The target is ribose 1,5-bisphosphate phosphokinase PhnN.

Target sequence: MTGRLIYLMGPSGSGKDSLLQAAREPLALRGCRIVRRVITRSAEAVGEDAQAVTPAQFDTLERASAFAMSWRANGLCYGIPVQIDEWLAQGYDVLVNGSRGYLAQARRRYPDLLAVLLGVQPEVLRQRLLARGRESPEEIEARLARNAEFAAGLEGPLFQLDNSGELDDTVRALLAWLGGDRACA

Starting binder sequence: MESEKERLEREFRRQIRKIFREAIKAEDPDEIMELFKSVFLLIQMSDSRDSRKISIAILYELLNEN

Predicted starting complex, target first:
């Protein structure tokens, strides 16, 4: 029995890293593993627990076919280790922190993947960004405009996961959605 | 038919062999070090105890080729 691939997407500011941190243990208890991404640089900074590599190391690994999925975005390279194929074959569900732009390619390799779009209502997101104080009002409005367009062009089935409320509620909603099928729940 | 575990192990062996052959041929110590770092990364990503054993066996085999 093959596990399910959950392909999580979300614009900047949707709380994706916080969700993954909060959901990691509950997901593991249900037989779902969050795969650690391989990223060229900067991934050591804030939020995501990723394997940082140099561009040369990434190129070597990519040439050696070490990644099930790989893409470029924002001047960086992202790789998902082929290890996920073993986890899926063993019956574990696997959650991937994925890219909107790579979804079509991911579906060619994993036709049955479950796409999830994490979102926050625009006004809620605005207030969260203002409270953080790291961005000017102009930068915040630009981000809101980009986020409003994030879902544009996505094709195929999509589960929309709302992160406008408490983080724990979002985690429970994700687990409930996954538990509705075959996972140990 | 080959299981997914067997397929991934076969590909891992091929990947490790390729990198080690490059490392054995390289003359620049910095290049050699980067290639070994890539092997460690590949072992870490495989998340399998067998990967370490397989890698050591392959290196030994390659160093004993005439």
């Amino acid at each position: 029995m093959t596990g399910r691939l959950i392909y999580l997407m979300g614009p900047s500011g949707s709380g994706k890293d916080s969700l993954l941190q909060a959901a990691r243990e509950p997901l593991a208890l249900r037989g779902c593993r969050i795969v650690r991404r391989v990223i060229t640089r900067s991934a050591e900074a804030v939020g995501e627990d990723a394997q940082a590599v140099t561009p040369a190391q990434f190129d070597t690994l990519e040439r050696a076919s070490a990644f099930a999925m790989s893409w470029r975005a924002n001047g960086l390279c992202y790789g998902i280790p082929v290890q996920i194929d073993e986890w899926l074959a063993q019956g574990y569900d696997v959650l991937v922190n994925g890219s909107r732009g790579y979804l079509a390619q991911a579906r060619r390799r994993y036709p049955d993947l479950l796409a999830v779009l994490l979102g926050v209502q625009p006004e809620v997101l605005r207030q969260r960004l203002l409270a953080r104080g790291r961005e000017s009002p102009e930068e915040i409005e630009a981000r809101l405009a980009r986020n409003a367009e994030f879902a544009a062009g996505l094709e195929g089935p999509l589960f929309q996961l709302d992160n406008s409320g408490e983080l724990d509620d979002t985690v429970r909603a994700l687990l409930a959605w996954l538990g509705g099928d075959r996972a140990c729940a | 038919m080959e299981s997914e575990k067997e397929r991934l192990e076969r590909e891992f062996r091929r990947q490790i062999r390729k990198i080690f052959r490059e490392a054995i041929k390289a003359e620049d110590p910095d290049e050699i070090m980067e290639l070994f770092k890539s092997v460690f990364l590949l072992i870490q990503m495989s998340d399998s105890r067998d990967s370490r054993k397989i890698s050591i066996a392959i290196l030994y085999e390659l160093l004993n080729e005439n």

Every structure and outcome here reflects a model's prediction of the interface, and none comes from a laboratory measurement.

## I19T

We begin with the binder edit I19T, which was predicted to reduce affinity relative to the starting design, our first template. I19, on the binder's first helix, had rested against the target's T60. With threonine there, the model could not place the binder reliably, so we had no new contacts to inspect. Threonine is smaller and more polar than isoleucine, and it may have covered the methyl group of T60 less well. The template stayed as it was.

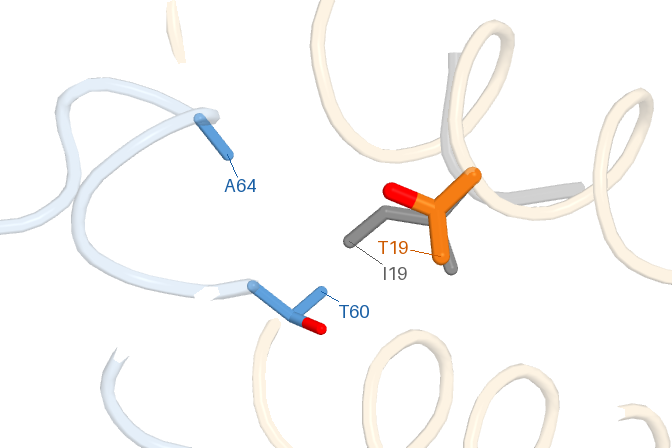
I19T near the target's T60 and A64, with the variant laid onto the earlier design's pose, the old side chain in gray, the new one in orange and target residues in blue. Dashes in these pictures mark polar contacts in a single prediction; the text follows the consensus of the predictions, so the two can differ.

## S38L

Judged against the template, S38L was predicted to diminish binding. The binder's S38 lay against that same target residue, T60, but from the second helix. The leucine variant had no dependable docked position. One reading is that serine fitted a narrow space where leucine kept the helices from coming together. The edit was dropped.

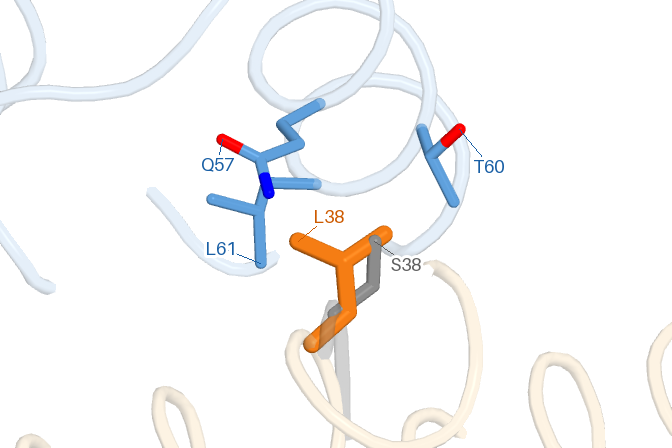
S38L, shown with the target's Q57, T60 and L61.

## Q15Y

For predicted binding, Q15Y was very harmful. Q15, on the binder's first helix, had leaned on the target's A64 and hydrogen-bonded to the backbone of A64 and S65. With tyrosine, the model no longer settled on a trustworthy complex. A large, rigid ring was probably hard to accommodate so near the target's main chain. We stayed with the starting design.

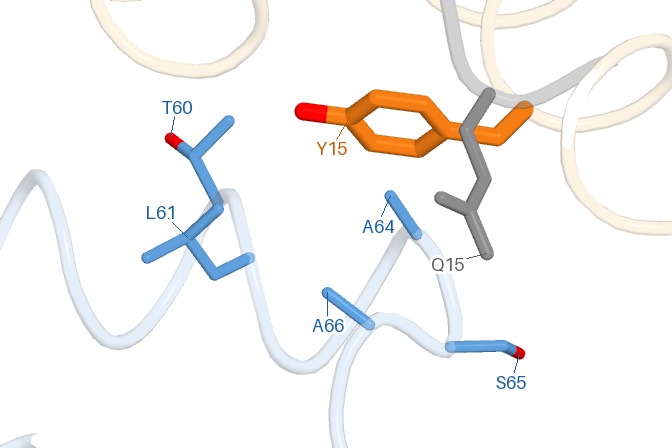
Q15Y, shown with the target's T60, L61, A64, S65 and A66.

## M45Q

Next came M45Q, and this variant was expected to bind far more weakly than the template. M45, on the binder's second helix, had nestled against the target's F67 and P81, both nonpolar. The variant's placement was uncertain. Glutamine has roughly the reach of methionine, but its amide needs hydrogen-bonding partners, which those side chains cannot supply. That mismatch was a plausible cause, and methionine was retained.

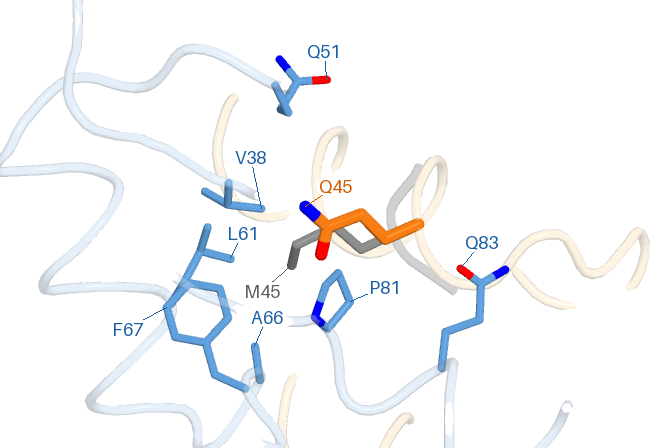
M45Q, shown with the target's V38, Q51, L61, A66, F67, P81 and Q83.

## Q15G

The prediction for Q15G was a large gain in affinity. Glycine gave up the binder's hydrogen bonds to the backbone of the target's A64 and S65, leaving only a faint contact with A64. It also tends to destabilize a helix, so neither the contacts nor the usual rules would have led us to this result. Taken with the tyrosine variant, it suggested that room mattered more here than hydrogen bonding: removing the side chain may have let the first helix sit more comfortably on the target. This variant became the template.

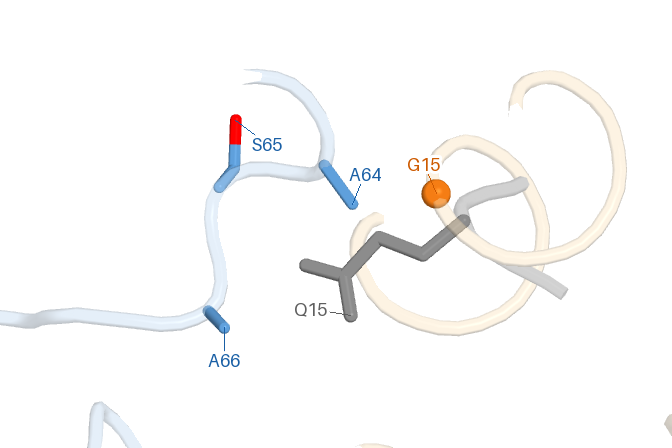
Q15G, shown with the target's A64, S65 and A66.

## S46I

Compared with the new template, S46I greatly diminished predicted binding. S46, at the end of the binder's second helix, had only grazed the target's Q83. Isoleucine grazed V82 as well, and the binder's neighboring D47 gained a backbone hydrogen bond with Q83. Those additions did not explain the loss. A bulky, branched residue may have been awkward where the helix gives way to a loop. The edit was set aside.

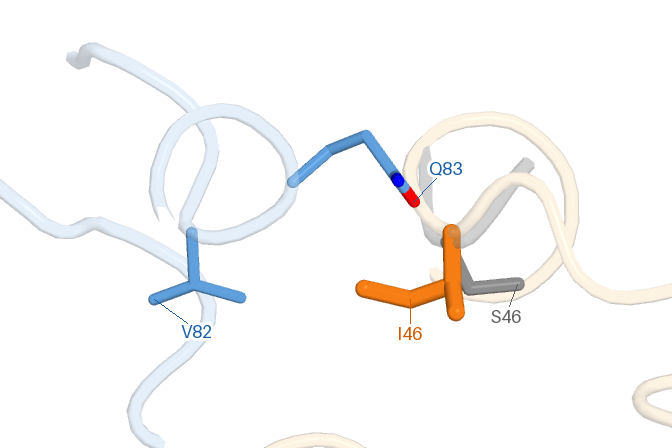
S46I, shown with the target's V82 and Q83.

## K5N and L8N

In the model, the pair K5N and L8N did severe harm to binding. Both positions lie early in the binder's first helix, where K5 had lain against the target's E86, and L8 against V82, D85 and E86. The variant could not be docked with any certainty. Asparagine is short, polar and a poor helix former, so the pair removed both a positive charge beside an acidic residue and a hydrophobic partner for V82. We could not tell which edit mattered more, and neither was kept.

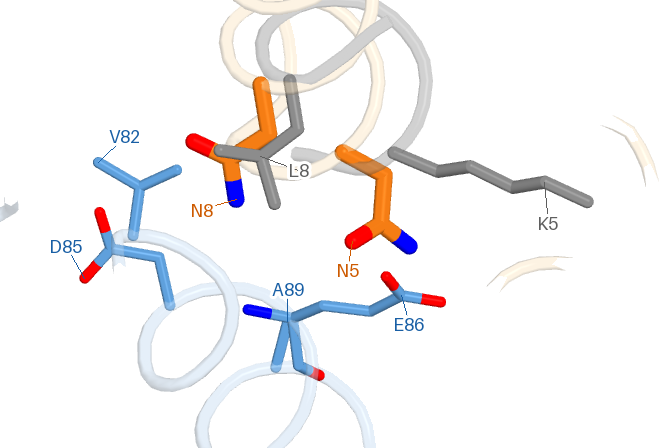
L8N and K5N, shown with the target's V82, D85, E86 and A89.

## L41I and M45L

With L41I and M45L together, the binder was predicted to bind more strongly than the template. These positions are a turn apart on its second helix. L41 had contacted the target's Q51, V53, Q57 and L61, whereas isoleucine concentrated on V53 and L61. M45 had reached L61, F67 and P81, whereas leucine met V38 and P81.

Unlike the earlier glutamine at 45, both replacements stayed hydrophobic, and their shapes may have fitted this largely nonpolar patch better. The credit belonged to the pair, since neither was tried alone. Both were carried into the new template.

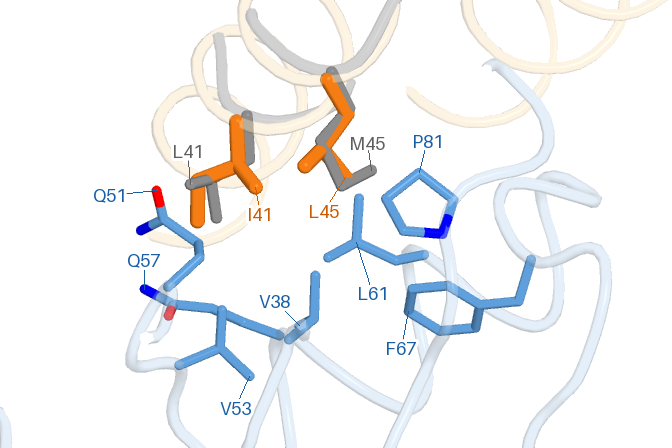
L41I and M45L, shown with the target's V38, Q51, V53, Q57, L61, F67 and P81.

## E4A

E4A came out as roughly neutral for predicted affinity. E4, near the start of the binder's first helix, had pressed against the target's D85 and A89, putting its negative charge close to that of D85. Alanine removed that charge but only brushed D85, E86 and A89. Meanwhile, the binder's L8 traded its contact with the target's D85 for one with Q83. Relief from repulsion may have been offset by looser packing, and the template was unchanged.

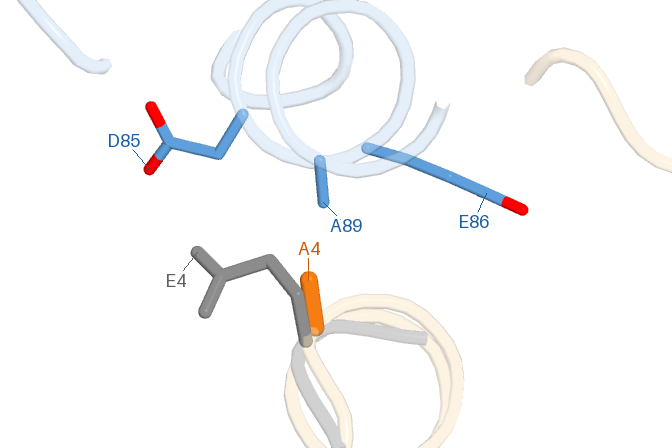
E4A, shown with the target's D85, E86 and A89.

## L35P

Set against the template, L35P sharply weakened computed binding. L35, in the binder's second helix, had made only marginal contact with the target's T60, and proline made no lasting contact at all. So small a loss seemed insufficient to explain the result. Proline cannot donate a backbone hydrogen bond, and it more likely distorted the helix that presents the binder's S38, I41 and L42. Leucine stayed.

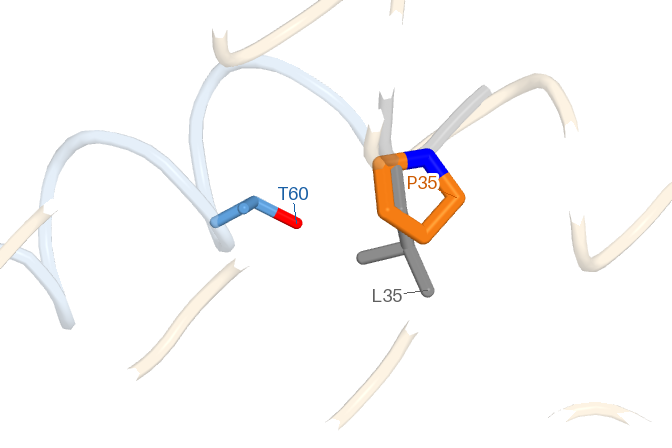
L35P, shown with the target's T60.

## E11P and E22Y

For modelled binding, combining E11P and E22Y was highly detrimental. On the binder's first helix, E11 had just reached the target's A64, while proline lay against V82 instead. E22 had formed a salt bridge with the target's R63, and tyrosine kept contact without the charge pairing.

The changes spread further. The binder's L45 picked up the target's Q51, but its E4 moved away from the charge of D85 and off A89, and its K5 lost E86. A proline-distorted helix, the missing salt bridge, or both could have been responsible. Neither edit went forward.

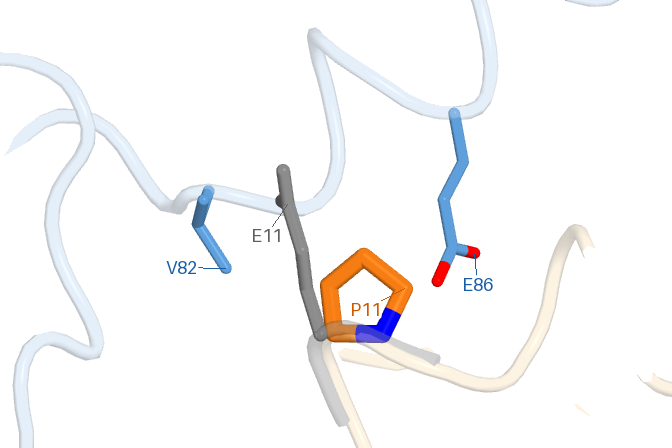
E11P near the target's V82 and E86, with the old binder laid onto the new pose.

## G15L

The G15L variant was predicted to bind much more weakly than the template. The binder's glycine had only skimmed the target's A64, and with leucine the model found no convincing arrangement. Now put this position together: glycine had far outperformed glutamine, while tyrosine and leucine had each fared badly. The simplest inference was that the target left very little space here, whatever the side chain's polarity. Glycine remained.

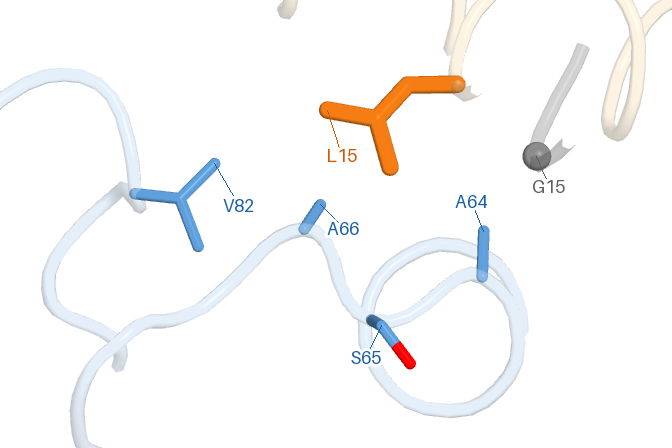
G15L, shown with the target's A64, S65, A66 and V82.

## E4L and R14L

The pair E4L and R14L was predicted to lower affinity. On the binder's first helix, leucine at 4 removed the like-charge pairing with the target's D85 and still touched that residue, but it lost A89. R14 had made a slight contact with the target's S65, which its replacement did not sustain. The binder's K5 also came off E86, and its L8 off D85. This end of the helix seemed less well seated, though we could not assign that to either edit. Both were discarded.

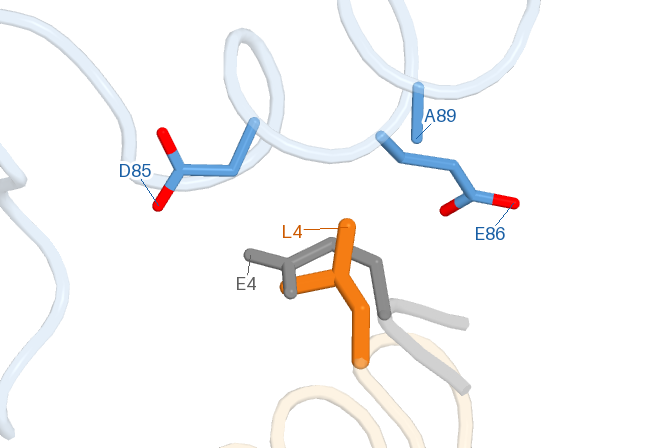
E4L, shown with the target's D85, E86 and A89.

## E4D

Relative to the template, E4D gave poorer predicted binding. The shorter acid at the binder's position 4 kept the target's A89 but lost contact with D85, and their charges were no longer close. As with alanine, then, easing that repulsion was not enough to bring a gain. The lost packing, or aspartate's weaker preference for a helix, may have tipped the balance. The template was left alone.

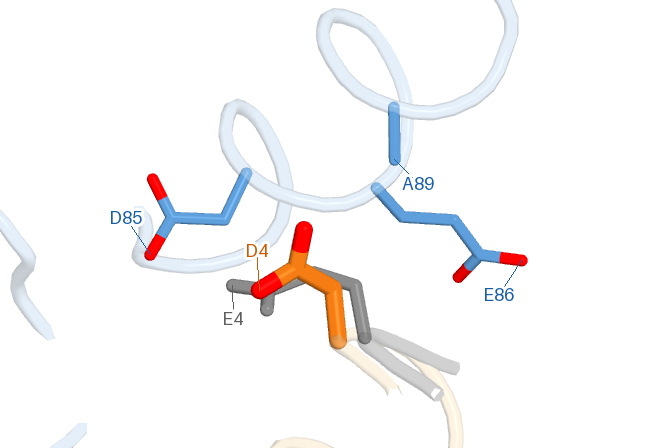
E4D, shown with the target's D85, E86 and A89.

## E4V

For predicted binding, E4V was beneficial. Valine at the binder's position 4 kept glutamate's contacts with the target's D85 and A89 while removing the charge, although the binder's L8 lost its contact with D85.

Consider the alternatives. Alanine had hardly reached those residues, aspartate had held only A89, and leucine, in a double edit, only D85. Valine alone was both uncharged and in good contact with each, which plausibly explained its advantage. This variant became the template.

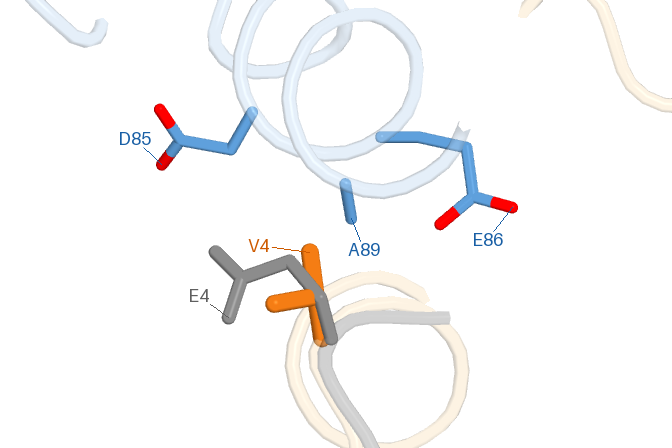
E4V, shown with the target's D85, E86 and A89.

## S38I

With S38I, the binder was expected to bind less tightly than the template. Its serine had rested on the target's T60, and isoleucine extended that contact to Q57 and L61. On the other helix, however, the binder's I19 lost the target's A64, and its E22 lost the salt bridge to R63. Extra bulk may have wedged the first helix away from the target, a reading consistent with the earlier leucine at 38. Serine was kept.

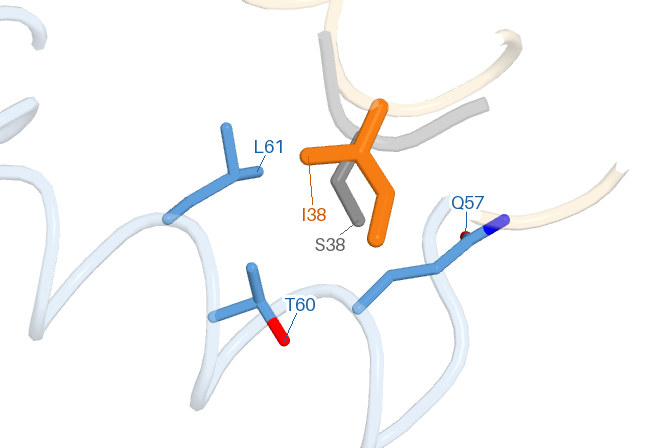
S38I, shown with the target's Q57, T60 and L61.

## E9A

The computed effect of E9A on affinity was about neutral. Neither glutamate nor alanine at this position on the binder's first helix made a persistent contact with the target. Elsewhere, the binder's I41 lost a contact with the target's Q51, at little apparent cost. Such tolerance was reasonable for a position outside the interface, and the edit was not adopted.

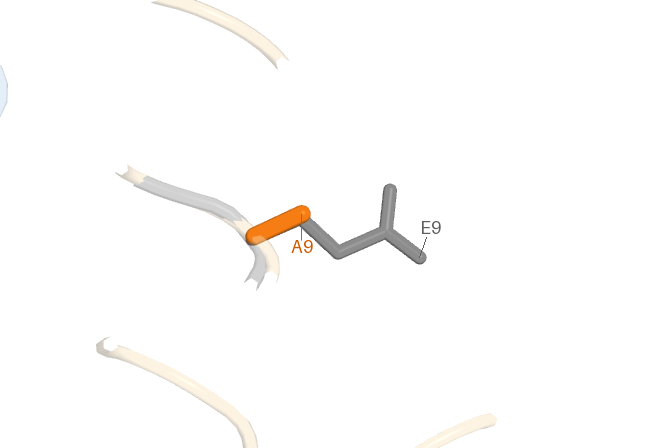
E9A, with no target residue close enough to be drawn.

## K37E

Judged against the template, K37E left predicted binding about the same. K37, on the binder's second helix, had lightly touched the target's Q57, and glutamate formed a hydrogen bond with it. The binder's K18 also gained a contact with the target's R63. In exchange, its E34 lost a hydrogen bond to Q57, its I41 lost V53, and its L42 lost L61. In effect Q57 had changed partners, and the gains and losses apparently cancelled. The template stood.

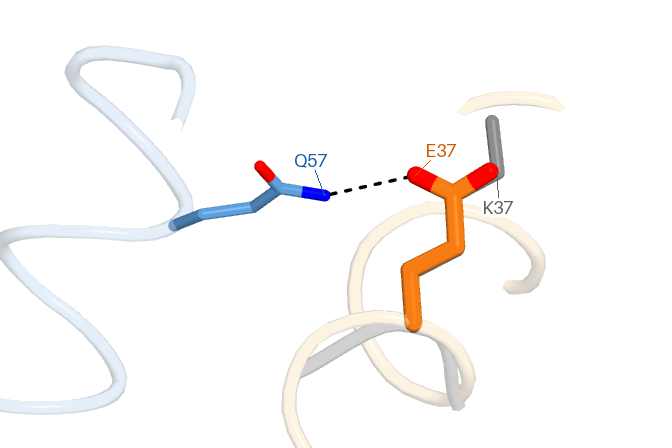
K37E, shown with the target's Q57.

## What the predictions favored

The best design carried E4V, Q15G, L41I and M45L. Its interface was modelled with confidence, and it was predicted to bind far better than the starting design.

Final binder sequence: MESVKERLEREFRRGIRKIFREAIKAEDPDEIMELFKSVFILIQLSDSRDSRKISIAILYELLNEN

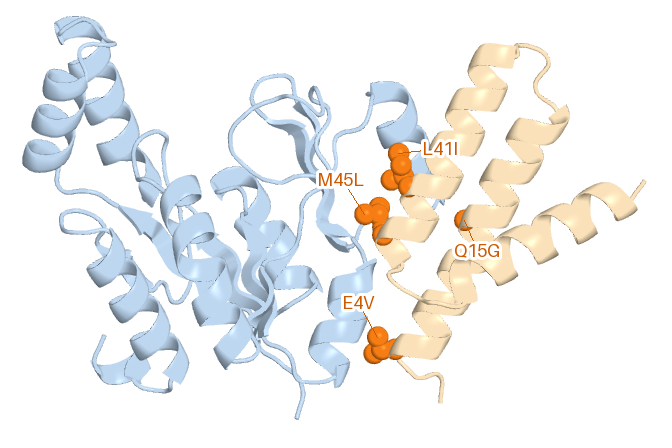
The whole final complex, with the target in pale blue, the binder in pale orange and the side chains that differ from the start as orange spheres.

So what did this target want? The predictions favored a hydrophobic face on the binder's second helix, with I41 against the target's Q51, V53 and L61, L42 against L61 and A66, and L45 against V38 and P81. On the first helix, they favored a compact, uncharged valine at 4 against the target's D85 and A89, and retaining I19 against T60 and A64. The binder's K5 and L8, tested only together, held the target's E86 and V82.

Around those contacts, the best model kept salt bridges from the binder's R7 and E22 to the target's D85 and R63. Hydrogen bonds ran from the binder's E34 to the target's Q57, and from its K18 to the backbone of R63, though these polar contacts were not tested individually.

Just as important, the predictions favored small residues where space appeared tight: glycine at the binder's position 15, and serine at 38 and 46. They argued against bulk at those sites, polar replacements at 19 and 45, aspartate at 4, and proline within the helices, even when a variant gained new contacts.